Designing a minibinder against human SLURP-1

A phenylalanine sits on a loop of human secreted Ly-6/uPAR-related protein 1, or SLURP-1, with a tyrosine for an aromatic neighbour. The rest of our site combines hydrophobic side chains on strands with loops that offer backbone for hydrogen bonds. All the structures here, and all the shifts in binding, come from computation and not from experiment.

Here is the target: LKCYTCKEPMTSASCRTITRCKPEDTACMTTLVTVEAEYPFNQSPVVTRSCSSSCVATDPDSIGAAHLIFCCFRDLCNSEL

And here is our starting binder, of 88 residues: NNNDSSMQEYLRKIVKKMRELVENYLRQGEAHGGKDAEKIIFYAKEALGKISKLENDAKYMSEEQILQLLYQTLQLMRQIIKLLKKIQ

In silico complex, binder last:
């Protein structure tokens, strides 16, 4: 499995390093980072991306309490939503 | 292919839930009154506008546009939740 990755939060366009994942990794993960910010929230959104063996997409019922996580299961699938 | 369809369906479910939550927040703000409730109403109406764009126009938007609307909606929702805790 190959995924786009970035160690540090950055824009989706910048977070595009290609990593060959470990054998146990089954998913490519994107996390939309929602740290404390000031209204009107016009900063460019930042994401982290990684390989993952345990990717669980954010349950719609828990959106208000958690970061938004996207999971996908193909080579390089986490370049876009 | 079908994996792309799964991601689109997940996004649609997320946006639907955001609308349900924000509409509930708006009703709570309207019932309470006061300056904090005025902020709740204002932020909820802004969030509903962004949610509508996601519902209606996502297929015409870039990933960055979708991420920006999701980010702004989530941040608005966080502010509303903080204010609701203050008035309860």
């Amino acid at each position: 499995l190959k995924c786009y990755t970035c160690k540090e939060p950055m824009t989706s366009a910048s977070c595009r390093t290609i990593t060959r994942c470990k054998p146990e990794d089954t998913a490519c993960m994107t996390t939309l980072v929602t740290v404390e910010a000031e209204y009107p929230f016009n900063q460019s959104p930042v994401v982290t991306r990684s390989c993952s063996s345990s990717c669980v997409a954010t349950d719609p019922d828990s959106i208000g309490a958690a970061h938004l996580i996207f999971c996908c299961f193909r080579d390089l699938c986490n370049s876009e939503l | 292919n079908n994996n792309d369809s799964s991601m689109q369906e997940y996004l649609r479910k997320i946006v639907k839930k955001m609308r349900e939550l924000v509409e509930n927040y708006l009703r709570q703000g309207e019932a309470h009154g006061g300056k904090d409730a005025e902020k709740i109403i204002f932020y909820a109406k802004e969030a509903l506008g962004k949610i509508s764009k996601l519902e209606n126009d996502a297929k015409y938007m870039s990933e960055e546009q979708i991420l920006q609307l999701l980010y702004q909606t989530l941040q608005l929702m966080r502010q509303i939740i903080k204010l609701l805790k203050k008035i309860q």

The binder's first helix lies against the target's Phe70 and the loop around Ile63. Its second touches target Tyr39, and its third runs past our phenylalanine, Phe41. Each step makes a few swaps in the best design so far, and they carry forward only if they improve on it.

We begin with M7P, Y10Q and Q68R, and the predicted effect is positive. Binder Pro7 rests against target Cys72 in place of Phe70. Binder Gln10 hydrogen-bonds to the backbone of target Cys71, where the tyrosine reached Thr58 and Ile69, and binder Arg68 trades target Gln43 for Asn42 and Ser44. We keep all three, unable to divide the credit.

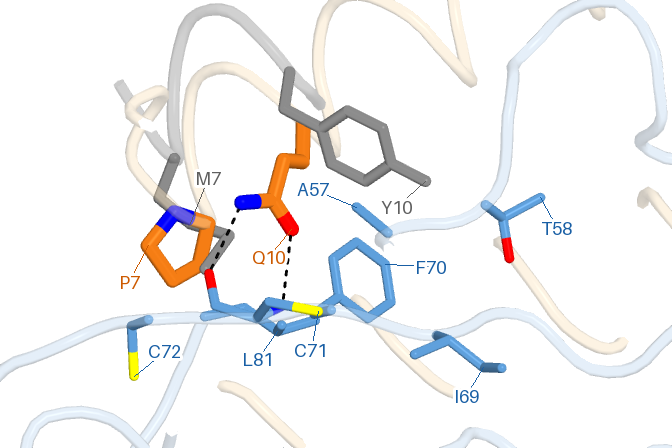
Y10Q and M7P near target Phe70, Cys71 and Cys72, with old side chains gray, new ones orange and target residues blue. In every panel, a dashed line is a polar contact in that particular model; the text follows the consensus of the predictions, so the two can differ.

Next come D4H, P7M and Y43F, which are predicted to be harmless but no help. Binder His4 finds target Phe73, and the methionine adds Phe70 and Cys71. Binder residue 43 still meets target Tyr39 without its hydroxyl. Extra contacts evidently need not bring a gain, and we keep nothing.

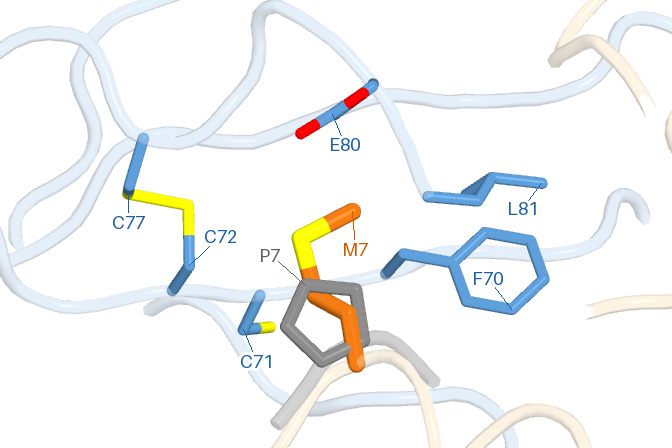
P7M beside target Phe70, Cys71, Cys72 and Leu81.

Pairing P7M with L76N leaves the design about as likely to bind, by the model. This time the methionine settles only on target Cys72, while binder Asn76 leaves target Tyr39 and just grazes Phe41. The leucine's contacts there seem dispensable, but the best design so far stands.

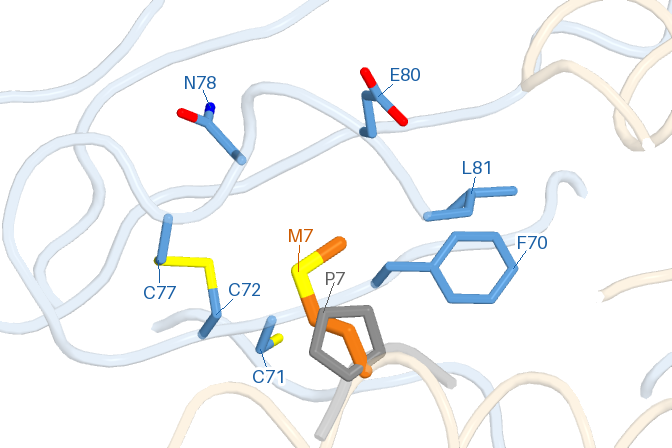
P7M with target Cys72, Asn78 and Leu81.

Now take Q10L with E63S. The predicted effect is negative. Leucine has no polar side chain to bond with the backbone of target Cys71, and serine, though it still reaches target Ser12, cannot keep the salt bridge to Arg49. We cannot separate these losses, and both swaps are dropped.

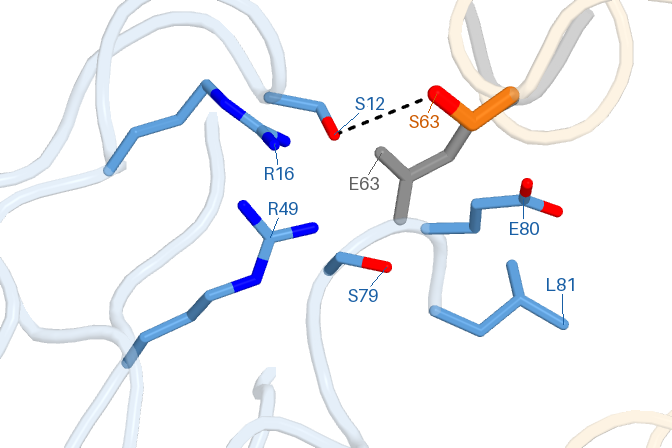
E63S near target Ser12, Arg49 and Glu80.

D4H and M77R together are predicted to be helpful. Binder Met77 hardly reached target Ile63, whereas arginine, a long hydrogen-bond donor, engages that residue's backbone. The histidine again lies on target Phe73. Its earlier appearance in a neutral step suggests that the arginine matters more, though neither is tested alone. Both carry forward.

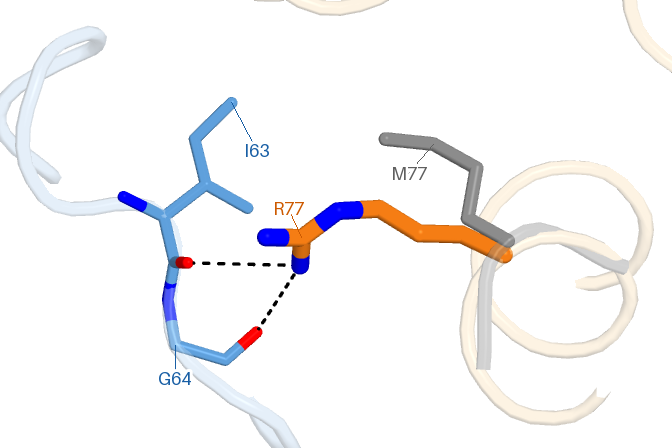
M77R beside target Ile63 and Gly64.

With K17L, E64F and L67V, the design is far less likely to bind, by the model. Binder residue 17 loses its salt bridge to target Asp61, and the new phenylalanine finds no lasting partner. Binder Val67, shorter than leucine, no longer reaches Leu32 and Val47 on the target's strands. Lost charge pairing and thinner packing may both contribute, and we discard the set.

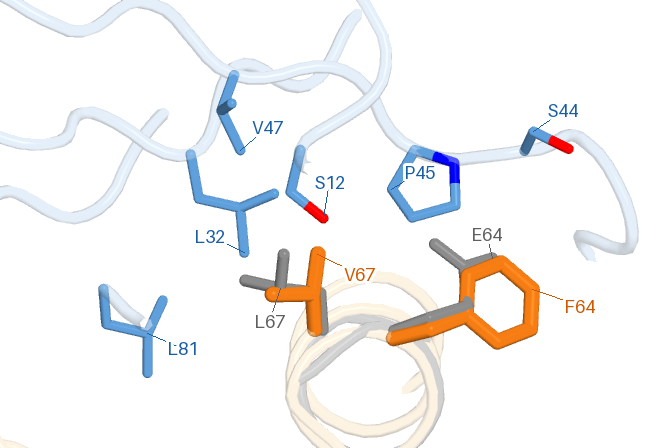
L67V and E64F with target Leu32, Pro45, Val47 and Leu81.

What about E46I and E63L? The predicted effect is neutral, so neither stays. Binder residue 46 exchanges a hydrogen bond to target Tyr39 for nonpolar contact. Binder Leu63 gives up the salt bridge to target Arg49 but lies against Ser12 and Leu81. That bridge therefore looks replaceable, perhaps when packing makes up for it.

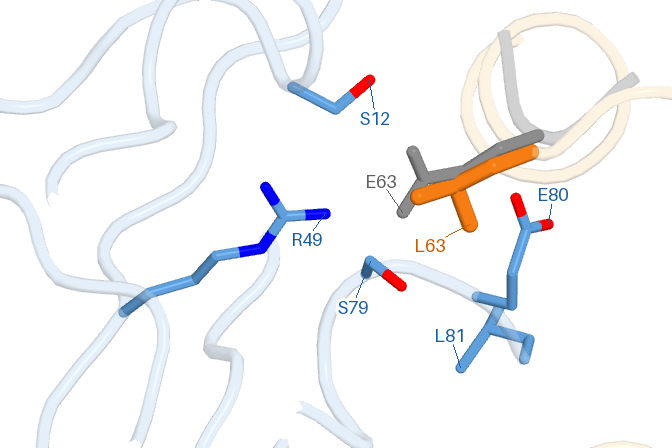
E63L near target Ser12, Arg49 and Leu81.

The next step combines P7M, E46D and L76N, and it is superior by the score. Binder Met7 now spreads across target Phe70, Cys71, Cys72, Asn78 and Leu81. The shorter binder Asp46 loses its hydrogen bond to target Tyr39, and the asparagine keeps only target Phe41. Nearby, binder Gln75 gains a bond to the backbone of target Ala37. P7M and L76N made no difference before, so the gain may depend on E46D or on the swaps adopted since. We keep all three.

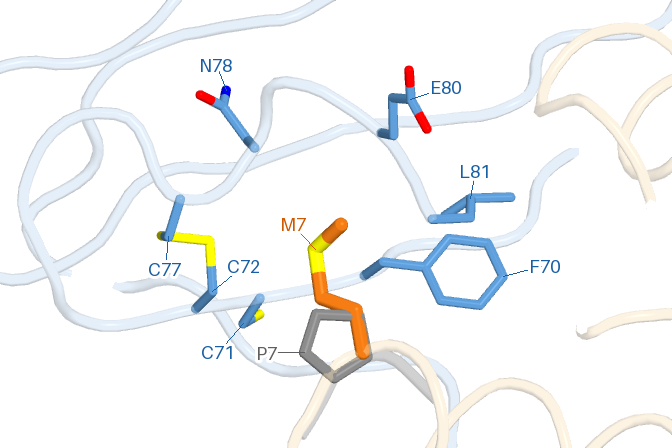
P7M among target Phe70, Cys71, Cys72, Asn78 and Leu81.

M7P with R68Q comes out level by the score. The proline retains only target Cys72, while binder Gln68 trades contact with target Pro45 for backbone hydrogen bonds at Phe41 and Gln43. The changes may offset each other, or both positions may simply be tolerant. The binder keeps its methionine and arginine.

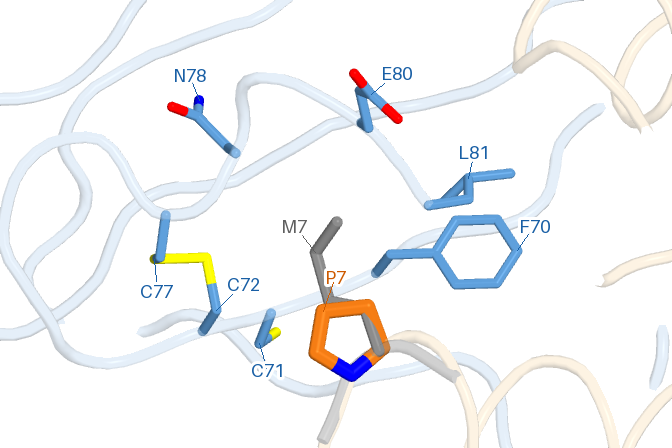
M7P beside target Phe70, Cys72 and Leu81.

Then we have Q8W, L70V and R77T, predicted to be very harmful. The tryptophan, like the glutamine before it, only brushes target Leu81. Binder Val70 shifts from target Leu68 to Leu32, and binder Thr77 loses the arginine's bonds to the backbone of target Ile63 and Gly64. The two shortened side chains are the likelier culprits, and none of the swaps survives.

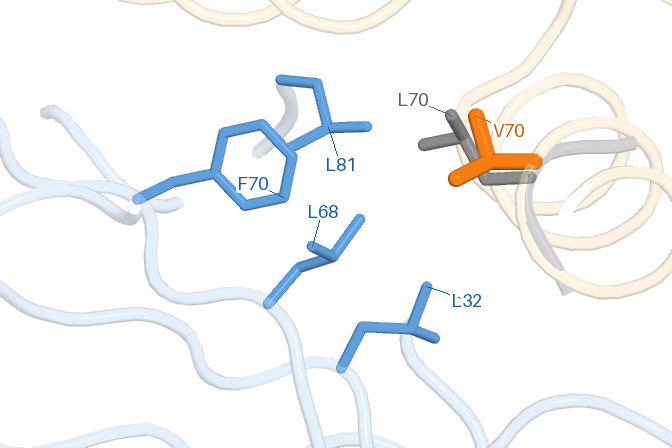
L70V with target Leu32, Leu68, Phe70 and Leu81.

L11Y, E63K and Y71H give a design that is inferior by the score. Binder residue 11 remains at the fringe. The lysine puts a positive charge where glutamate paired with target Arg49, and binder His71 loses the tyrosine's contact with target Phe41 and its hydrogen bond to Gln43. Either could explain the decline, and we set all three aside.

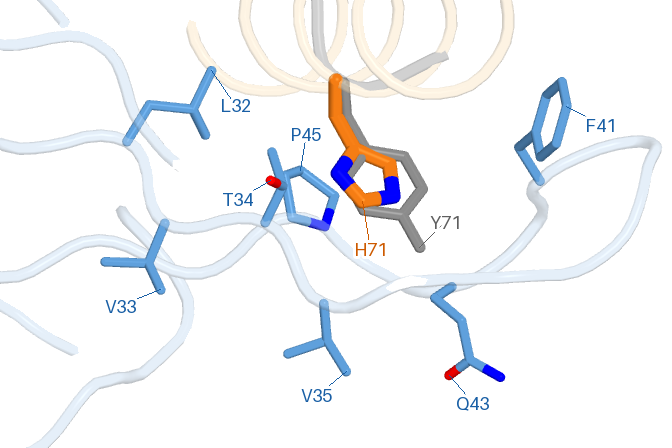
Y71H near target Thr34, Phe41, Gln43 and Pro45.

For M7P, M18L and L67F, the model sees essentially no change. The proline again covers less surface, and binder Leu18 still meets target Ile63. Binder Phe67 keeps the leucine's partners and adds target Ser12, Thr30 and Phe70. There appears to be room for a larger hydrophobic group here, but the best design so far stays.

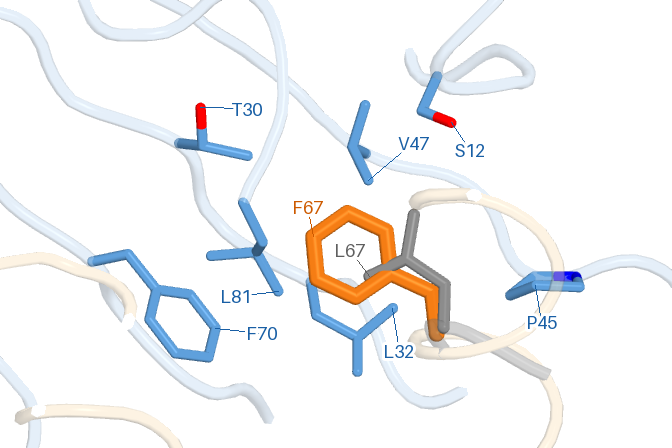
L67F among target Thr30, Leu32, Pro45, Val47 and Phe70.

Put M7P with R78I, and the predicted effect is negative. Binder Arg78 hydrogen-bonds to target Thr34 and to the backbone of Val35 and Ala65. Isoleucine still touches target Glu36 and Ala65, but its side chain can make none of those bonds. Because M7P also appears in neutral steps, suspicion falls on the lost arginine. Neither swap is kept.

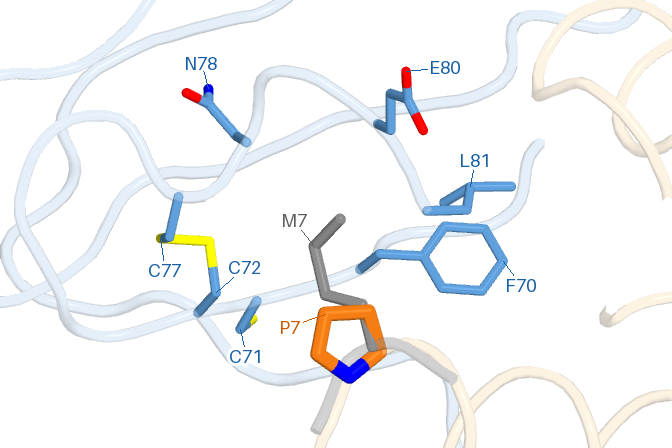
M7P with target Cys71, Cys72 and Leu81.

M7P and Q75A make the design less likely to bind, by the model. Besides the proline's smaller footprint, binder Ala75 holds on to target Phe41 but loses the backbone bonds to Val35 and Ala37. That suggests the amide contributes something packing alone cannot, and we leave this pair behind.

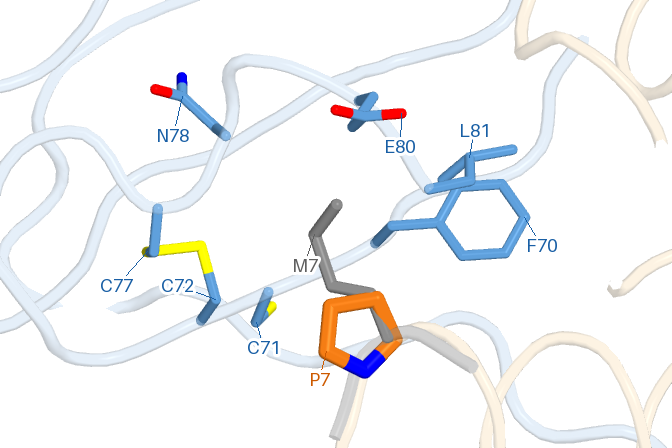
M7P near target Phe70, Cys72 and Asn78.

Now consider M7P, K13R and Q75N, which are predicted to be harmless, with no gain to carry forward. Binder residue 13 only skims target Pro60 either way. Binder Asn75, though shorter than glutamine, preserves the backbone bonds to target Val35 and Ala37. With proline present in both this step and the alanine step, the comparison supports a role for those bonds.

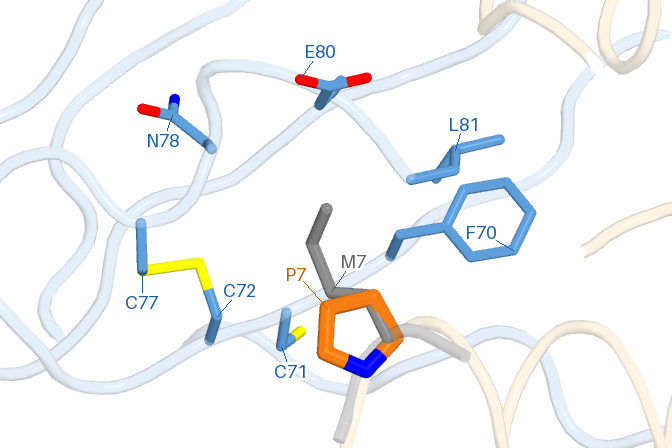
M7P alongside target Cys72, Glu80 and Leu81.

The combination of M7P, Y43F and R77E is inferior by the score. Binder Phe43 keeps target Tyr39 and Phe41, but binder Glu77 loses the backbone bonds to target Ile63 and Gly64, as we might expect when a donor becomes an acceptor. The other two swaps have appeared in neutral steps, so R77E is the probable cause, and the set is dropped.

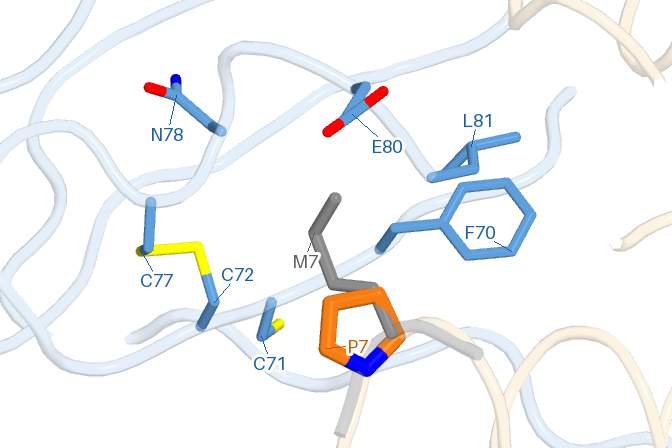
M7P with target Phe70, Cys71 and Cys72.

The overall best is thus the design from the eighth step, far superior to the start by the score and with a confidently predicted interface. It carries D4H, Y10Q, E46D, Q68R, L76N and M77R, with methionine back at position 7.

Here is its sequence: NNNHSSMQEQLRKIVKKMRELVENYLRQGEAHGGKDAEKIIFYAKDALGKISKLENDAKYMSEEQILRLLYQTLQNRRQIIKLLKKIQ

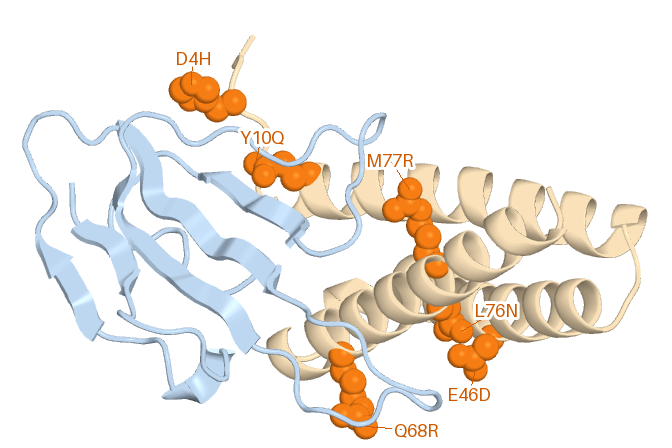
The whole final complex, with the target pale blue, the binder pale orange and side chains that differ from the start as orange spheres.

So what does this target want? The predictions favor side chains that hydrogen-bond to its loop backbones: an amide at binder position 75 for target Val35 and Ala37, arginine at 77 for target Ile63 and Gly64, and arginine at 78 for target Val35 and Ala65. They also favor a hydrophobic centre, with leucine or phenylalanine at binder position 67, binder Leu70 against target Leu68, and binder Tyr71 against target Phe41. Binder Gln10 and Lys17, which meet target Cys71 and Asp61 respectively, look worth preserving. Binder position 7 accepts methionine or proline, and 63 glutamate or leucine.

Since the swaps always come in groups, the warnings are inferences too. In the binder, the predictions argue against shrinking 67 or 70 to valine, placing serine or lysine at 63 or histidine at 71, and stripping the amide from 75 or the arginines from 77 and 78.